# Nanobody design against an antibiotic biosynthesis monooxygenase

Target, an antibiotic biosynthesis monooxygenase from Alphaproteobacteria: MIIVTGTARFGEGEIERLRTALAENVAATWAEAGCSHYAYAVDISDPNLLHVTEWWEDQAAMKAHMETPHMAKLMATLGEARIEGLSIKAYDAEFRGNVLGSD

Starting nanobody: EVQLVESGGGLVQAGGSLRLSCVASGITESFEFAAWYRQPPGNERDWVATIFGPYTIYADSVKGRFTVSRDNAKNTLYLQMNSLEPEDTATYYCWDWEPDIWGQGTLVTVSS

Folding the sequences together gives this model.
């Protein structure tokens, strides 16, 4: 399994302006084969910092995701956005069990 | 064996231009998802620009001044830097998603 996690820092008010486009991308991504999690979350302490979390079955699923129409639409939208920084990383991961709570 | 080698750095006066190159070797497909980063002296490595298929996105601080491009025939990623400012002084690194490698960096110094 591959876990993708990181942050995107936007200019003031950009996350709110982009909310619908971001939400549409999340919804479309959940329908993809090999996606088991896909979420954007605003940092609790910084309204301009967006956290990204993604779970992919394998590299092939991630490559297919990058080729979808909804990713093309998102990338075009981000090309016109005020983005101050990106820091997003991918990790090979193995499930170790539930630490707290249950599925 | 896969390597990325940056070049084109140097000393330039404010307002000037430089073109950085990042040449990939040992790869059959390169720079479909790639980026430029920079590390100012004494600071962390900052994201500069990303190329993702036909799309490019830029850090707000460089948008309109920097252009990333790719020449697949030469396995080369470029960063055209115009209207350089002293704040652009950094070591510039290229990165390629697959196979997740970094270059060694090229130093750009912008004097006032």
């Amino acid at each position: 399994m591959i876990i993708v996690t990181g942050t995107a820092r936007f200019g003031e008010g950009e996350i709110e302006r982009l909310r619908t486009a971001l939400a549409e991308n999340v919804a479309a991504t959940w329908a993809e084969a090999g996606c088991s999690h896909y979420a954007y979350a605003v940092d609790i302490s910084d309204p301009n910092l967006l956290h990204v979390t993604e779970w992919w079955e394998d590299q092939a699923a991630m490559k297919a995701h990058m080729e979808t129409p909804h990713m093309a639409k998102l990338m075009a939208t981000l090309g016109e956005a005020r983005i101050e920084g990106l820091s997003i990383k991918a990790y090979d991961a193995e499930f170790r069990g539930n630490v707290l709570g249950s599925d | 064996e896969v390597q990325l080698v940056e070049s084109g750095g140097g000393l330039v006066q404010a307002g000037g231009s430089l073109r950085l190159s990042c040449v990939a070797s040992g790869i059959t497909e390169s720079f479909e998802f790639a980026a430029w980063y920079r590390q100012p002296p004494g600071n962390e490595r900052d994201w500069v620009a990303t190329i993702f298929g036909p799309y490019t996105i830029y850090a707000d601080s460089v948008k309109g001044r920097f252009t990333v491009s790719r020449d697949n025939a030469k396995n080369t990623l470029y960063l055209q830097m115009n209207s350089l400012e002293p704040e652009d002084t950094a070591t510039y690194y290229c990165w390629d998603w697959e196979p997740d490698i970094w270059g060694q960096g090229t130093l750009v110094t912008v004097s006032s």

The site is largely hydrophobic, running from a helical stretch of the target (Met66, Met71, Met75, Leu78) through a loop (Ala81 to Ile83) into a strand (Glu84 to Leu86). Nanobody residues are numbered sequentially, not by an antibody scheme.

Initially, the binder's Phe33 and Trp97 meet Met66, while its CDR2 residues Phe52, Tyr55 and Ile57 line the helical stretch. In the framework, Trp47 lies against the target's Ile83, Gly85 and Leu86, and Asp60 and Lys63 hydrogen-bond to backbone in and beside the loop.

All structures and binding changes here are computational predictions, not observations. Each variant is compared with its parent, the best design up to that point.

## CDR2 and CDR3 at the methionine patch

Mutating the binder's phenylalanine 52 to tyrosine and tyrosine 58 to glutamine gives a variant that underperforms in silico. Tyr52 covers the same target methionines, Met66, Met71 and Met75, and position 58 still only grazes Ile83. A hydroxyl may suit this nonpolar patch poorly, but neither mutation is isolated.

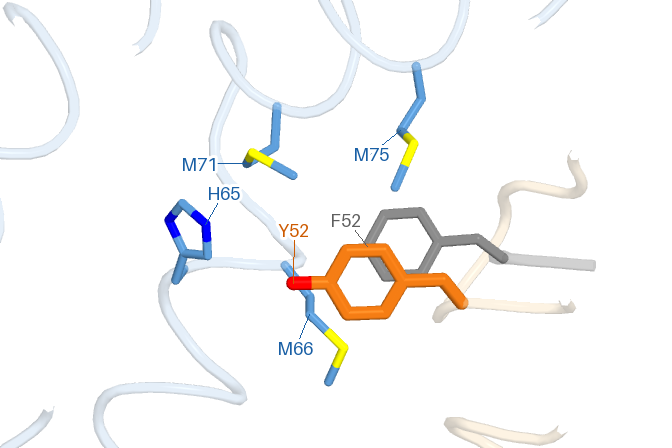
Phenylalanine 52 to tyrosine beside His65, Met66, Met71 and Met75, with the old side chain gray, the new one orange and target residues blue. These views use one predicted model apiece and draw its polar contacts as dashes; the text follows the consensus of the predictions, so the two can differ.

With tryptophan 97 to aspartate and glutamate 98 to tyrosine in CDR3, the design outperforms its parent in silico. Position 97 gives up the target's Met62 and Met66, and neither new residue makes a lasting contact. Instead the pose shifts: the binder's Tyr55 trades Ala76 for packing and a backbone hydrogen bond at Met66, Trp47 reaches Glu84, and Phe33 leaves Met66. The benefit may come from this reseating. Both mutations are carried forward.

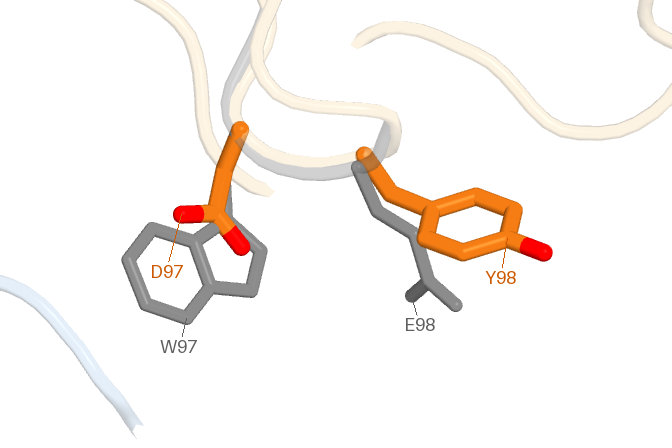
Tryptophan 97 to aspartate and glutamate 98 to tyrosine, with the old binder laid onto the new pose and no target residue close enough to draw.

## CDR1 and CDR2, from helix to strand

Isoleucine 57 to phenylalanine, paired with alanine 59 to serine, underperforms by a wide margin in silico. The parent's Ile57 sits against the target's Leu78 and Ile83, which Ala59 also brushes. The variant has no reliable pose, so crowding by the ring is only a possibility.

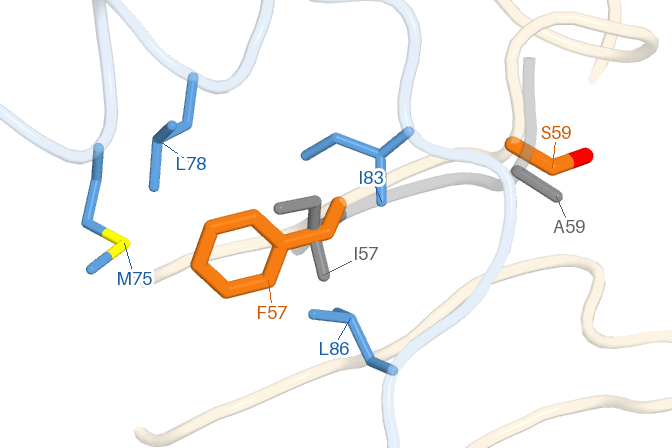
Isoleucine 57 to phenylalanine and alanine 59 to serine, with target Met75, Leu78, Ile83 and Leu86.

A variant combining phenylalanine 33 to leucine with phenylalanine 52 to tyrosine underperforms in silico. Position 33 skims the target's Ile88 either way. Tyr52 adds Met71 to its packing on Met66 and Met75, but the binder's Ile57 loses Ile83, which may offset that gain.

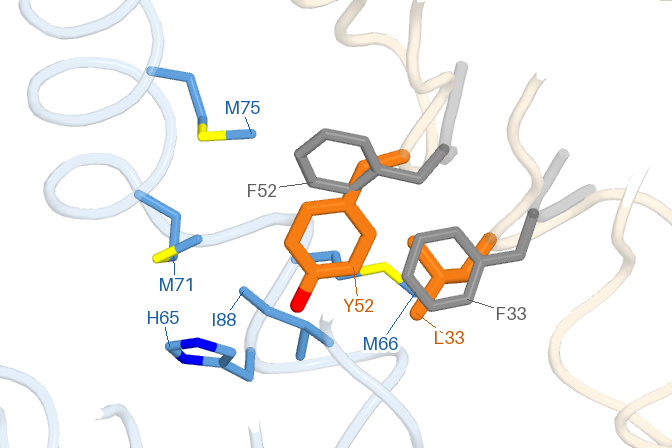
Phenylalanine 33 to leucine and phenylalanine 52 to tyrosine, with target Met66, Met71, Met75 and Ile88.

Changing isoleucine 57 to valine and tyrosine 58 to arginine underperforms in silico. Valine, one carbon shorter, loses the packing on the target's Leu78 and Ile83 and only brushes Met75 and Leu86. Position 58 stays marginal, so lost hydrophobic contact is the likelier cause.

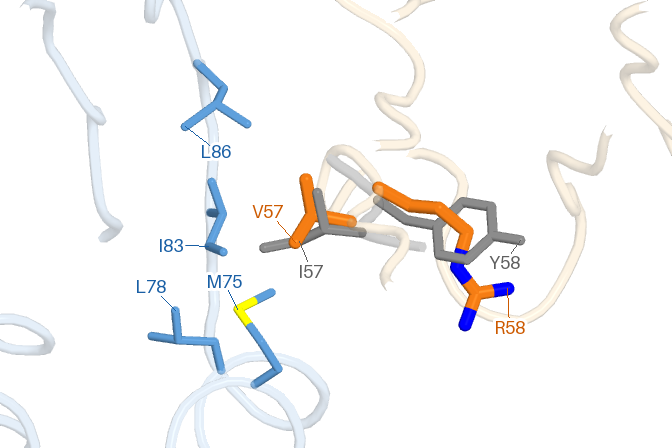
Isoleucine 57 to valine and tyrosine 58 to arginine, with target Met75, Leu78, Ile83 and Leu86.

When threonine 50 and phenylalanine 52 both go to leucine, the variant underperforms heavily in silico. In the parent, Thr50 rests on the target's Leu86 and Phe52 on Met66 and Met75. With the leucines, no convincing pose emerges.

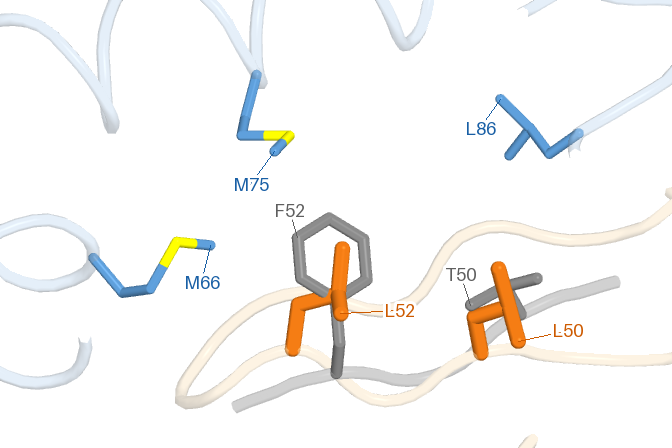
Threonine 50 to leucine and phenylalanine 52 to leucine, with target Met66, Met75 and Leu86.

Threonine 50 to isoleucine with phenylalanine 52 to methionine also underperforms severely in silico. The same contacts are at stake, and again the pose is uncertain. Both pairs enlarge position 50 and remove the ring at 52, so either change could be responsible.

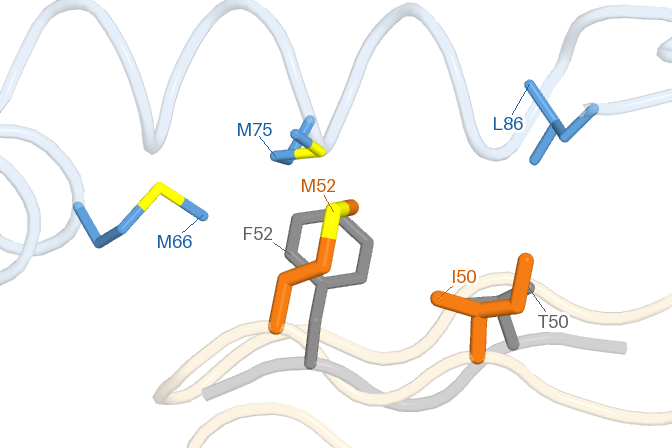
Threonine 50 to isoleucine and phenylalanine 52 to methionine, with target Met66, Met75 and Leu86.

On its own, alanine 59 to tyrosine underperforms in silico. Where alanine grazes the target's Ile83, tyrosine lies against Glu84. Shielding that carboxylate from water could cost more than the packing returns.

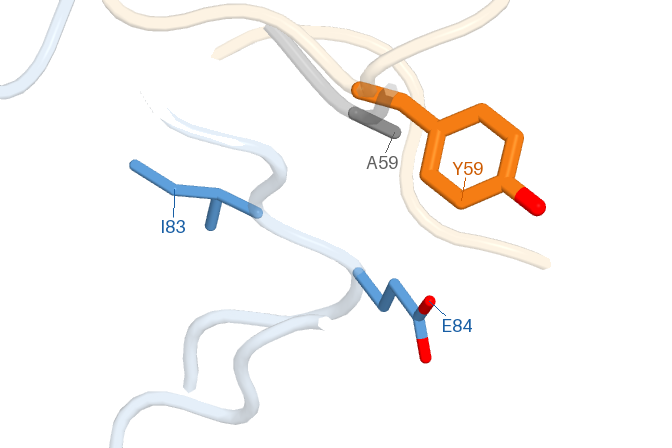
Alanine 59 to tyrosine, with target Ile83 and Glu84.

Phenylalanine 52 to leucine with tyrosine 58 to isoleucine performs about level with the parent in silico and is not adopted. Leu52 keeps the target's Met66 but drops Met75, position 58 stays peripheral, and the binder's Ile57 loses Leu78 and Ile83. The contacts do not explain why these losses are tolerated. The result does cast suspicion on position 50 in the earlier double-leucine variant.

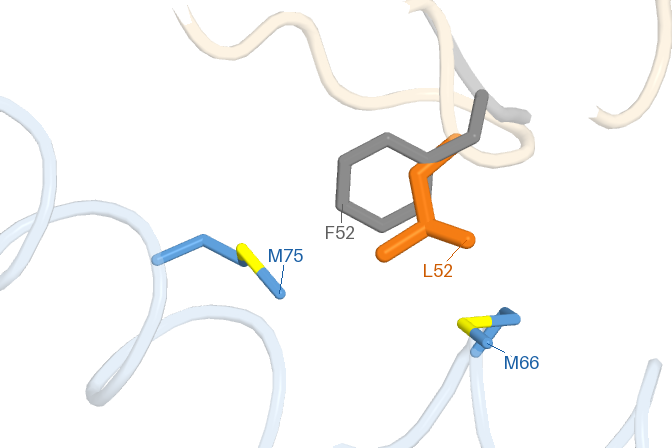
Phenylalanine 52 to leucine, with target Met66 and Met75.

Tested alone, phenylalanine 33 to leucine underperforms in silico. Both side chains merely skim the target's Ile88, so the contacts offer no reason. The ring may support neighbouring binder loops.

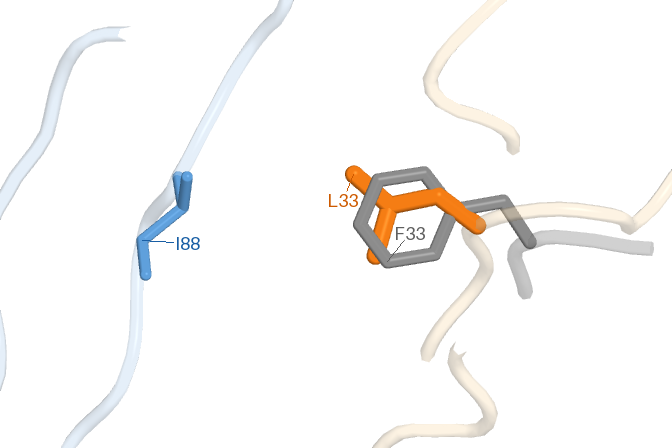
Phenylalanine 33 to leucine, with target Ile88.

The pairing of tyrosine 55 to arginine and isoleucine 57 to threonine underperforms badly in silico. The parent's Tyr55 covers the target's Met66, Met71, Ala72 and Met75 and hydrogen-bonds to the backbone of Met66 and Ala72, while Ile57 holds Leu78 and Ile83. No dependable pose remains, perhaps because a charge and a hydroxyl now face a nonpolar surface.

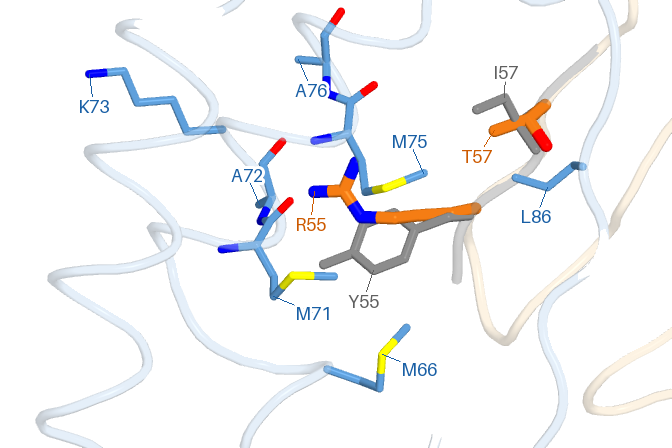
Tyrosine 55 to arginine and isoleucine 57 to threonine, laid onto the earlier design's pose, with target residues including Met66, Ala72, Met75 and Leu86.

Threonine 50 to phenylalanine, by itself, underperforms by a large margin in silico. The ring still meets the target's Leu86, but the binder's Trp47 loses Glu84. Every larger residue tried at 50 appears in a much poorer variant, suggesting little spare room.

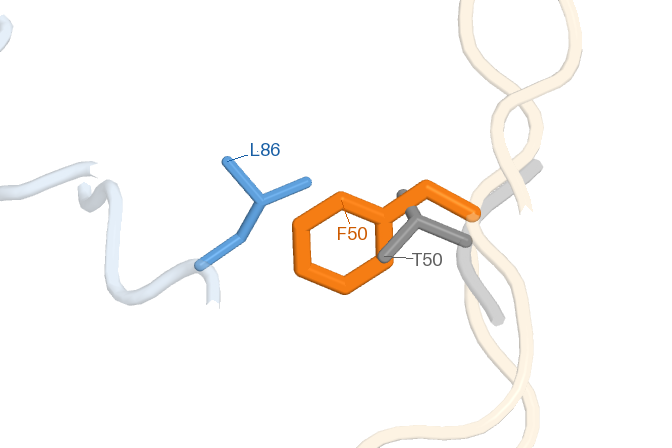
Threonine 50 to phenylalanine, with target Leu86.

## CDR2 and CDR3 along the helical stretch

Taking tyrosine 55 to tryptophan underperforms sharply in silico, and the complex can no longer be placed with confidence. The bulkier indole lacks tyrosine's hydroxyl and may be unable to reproduce its fit against the target's Met66 and Ala72.

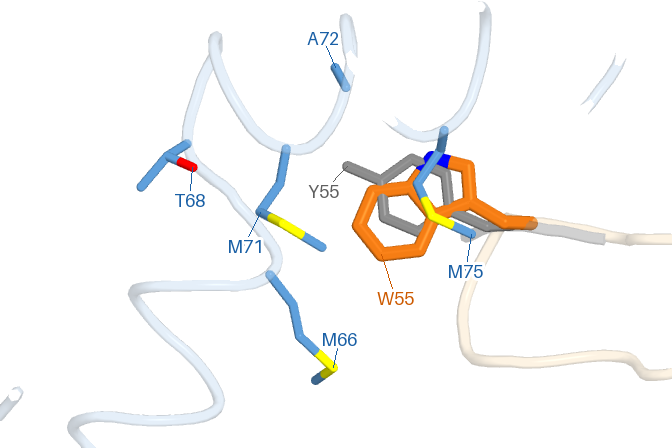
Tyrosine 55 to tryptophan, with target Met66, Thr68, Met71, Ala72 and Met75.

Tyrosine 55 to serine outperforms the parent in silico. Serine gives up most of the ring's contacts, keeps the target's Met75 and hydrogen-bonds to the backbone of Ala76. The pose shifts: the binder's Phe33 regains Met66, Asp60 moves from Arg82 to Glu84, Trp47 leaves Glu84, and Ile57 leaves Ile83. A small polar residue plausibly lets CDR2 settle more comfortably on the helix. Ser55 joins the parent.

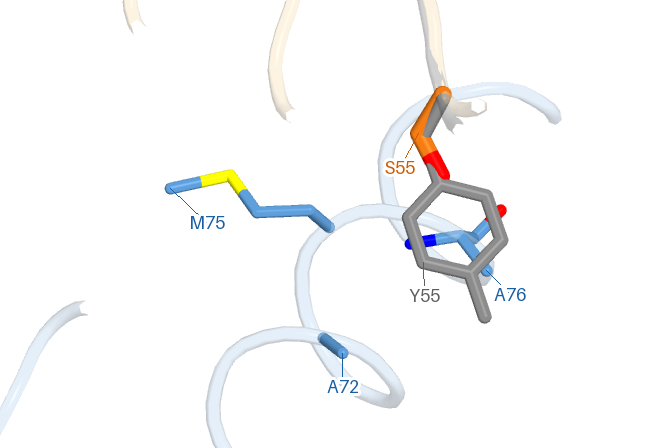
Tyrosine 55 to serine, with the old binder laid onto the new pose beside target Ala72, Met75 and Ala76.

Together, phenylalanine 33 to leucine and phenylalanine 52 to isoleucine underperform drastically in silico. Both parent rings now rest on the target's Met66, with Phe52 also on Met75. Removing both may leave too little against these methionines, and no trustworthy pose results.

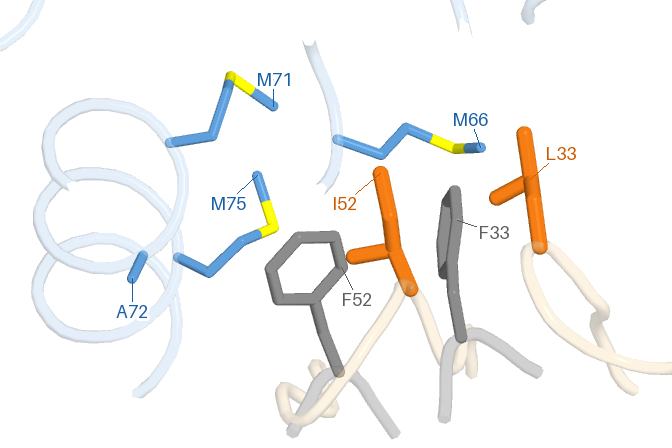
Phenylalanine 33 to leucine and phenylalanine 52 to isoleucine, with target Met66, Met71, Ala72 and Met75.

In CDR3, proline 99 to asparagine greatly underperforms this parent in silico. Neither residue touches the target consistently, so the contacts give no explanation. Proline restricts the backbone and may be steadying the loop in this sequence.

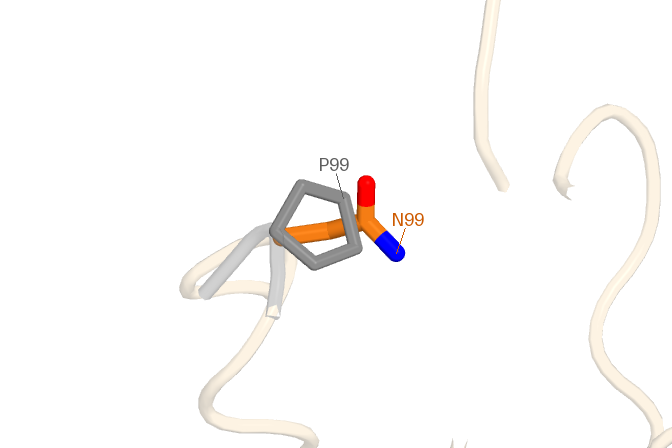
Proline 99 to asparagine, with no target residue close enough to draw.

A variant with phenylalanine 52 to histidine and aspartate 100 to glycine outperforms in silico. His52 keeps the target's Met75 and swaps packing on Met66 for a hydrogen bond to its backbone, which phenylalanine's ring cannot form. Position 100 makes no stable contact before or after. The binder's Asp60 gains packing on Arg82 and Ile83 and a hydrogen bond to the Ile83 backbone. The credit cannot be divided, and both mutations are kept.

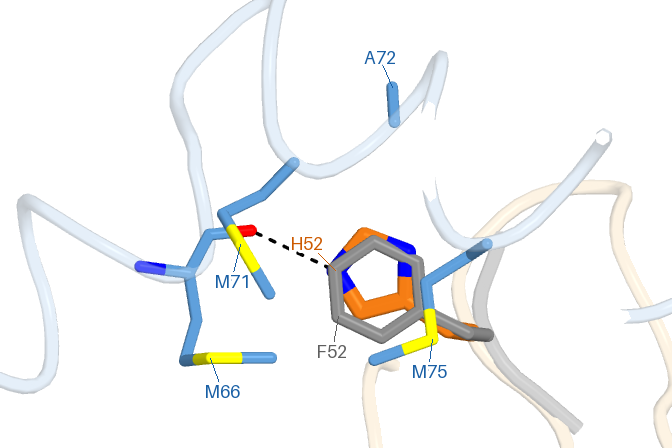
Phenylalanine 52 to histidine, with target Met66, Met71, Ala72 and Met75.

Returning serine 55 to tyrosine while changing isoleucine 57 to leucine underperforms by a wide margin in silico. Tyr55 spreads over the target's Ala72, Met75 and Ala76 but lacks serine's hydrogen bond, and Leu57 still meets Met75 and Leu78. The binder's His52 gains packing on Met66, whereas Asp60 loses its new Ile83 contacts, along with an unfavourable closeness to Glu84. Extra packing apparently does not repay the lost hydrogen bonds.

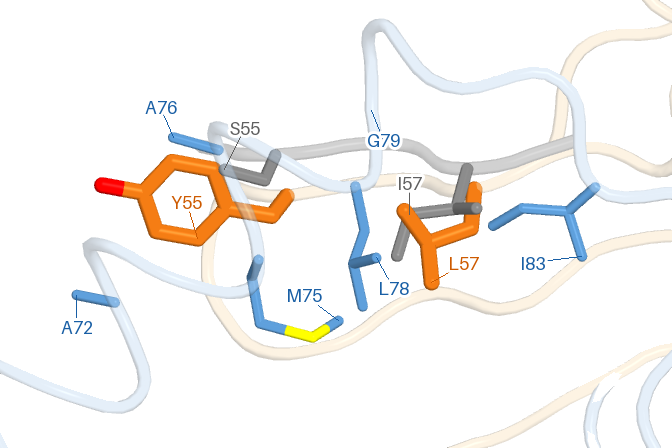
Serine 55 to tyrosine and isoleucine 57 to leucine, with target residues including Ala72, Met75, Ala76, Leu78 and Ile83.

Proline 99 to asparagine, now in a parent carrying His52 and Gly100, outperforms in silico and is retained. Asn99 only grazes the target's Gln59, as proline does, and Lys63. The gains lie elsewhere: the binder's Tyr98 hydrogen-bonds to Glu67, Phe33 packs against Glu67, and His52 against Met66. The neighbouring glycine may let the loop use its new freedom, which would explain the mutation's opposite effects in the two parents.

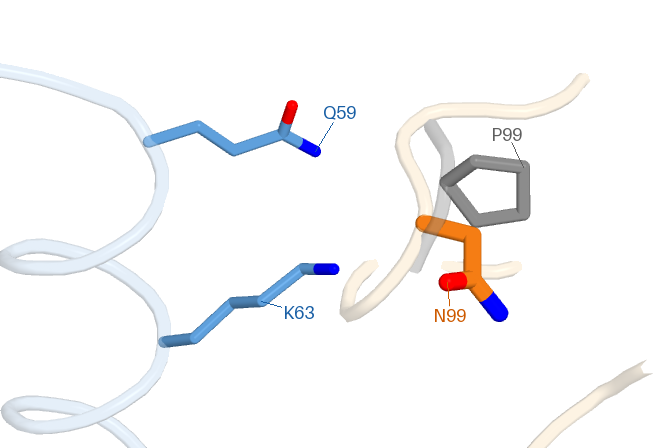
Proline 99 to asparagine, with target Gln59 and Lys63.

## The whole interface

This last variant is the best overall and far outperforms the starting nanobody in silico. It carries His52, Ser55, Asp97, Tyr98, Asn99 and Gly100, and its interface is predicted with confidence.

Final nanobody: EVQLVESGGGLVQAGGSLRLSCVASGITESFEFAAWYRQPPGNERDWVATIHGPSTIYADSVKGRFTVSRDNAKNTLYLQMNSLEPEDTATYYCWDDYNGIWGQGTLVTVSS

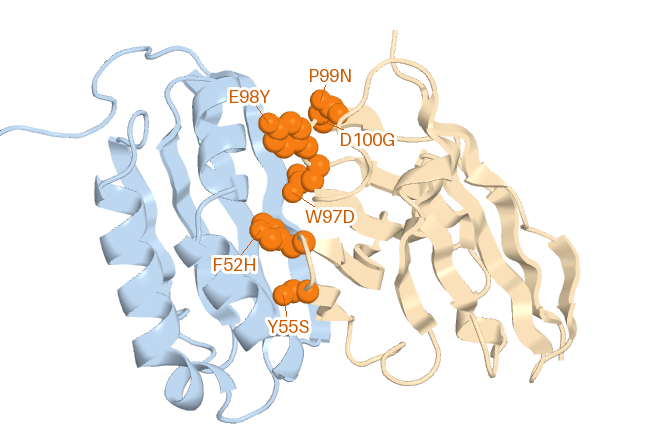
The final complex, with the target pale blue, the binder pale orange and side chains that differ from the start as orange spheres.

The predictions favor a binder that covers the target's Met66 and Met75 while hydrogen-bonding to nearby backbone. That means an aromatic ring at 33, histidine at 52 for the Met66 backbone, and a small hydroxyl side chain at 55 for Ala76. Isoleucine is preferred at 57, against Met75 and Leu78, although its alternatives appear only in paired mutations. In CDR3, Asp97 meets Met66, and Tyr98 lies along the target's Lys63, Met66 and Glu67, hydrogen-bonding to the glutamate.

At the loop and strand, the modelled interface rests on the binder's Trp47, Asp60 and Lys63. None is varied here, and Asp60 remains close to the like-charged Glu84 of the target.

The predictions disfavor added bulk at binder positions 50 and 59, tryptophan at 55 and leucine at 33. They favor asparagine at 99 only once His52 and Gly100 are in place.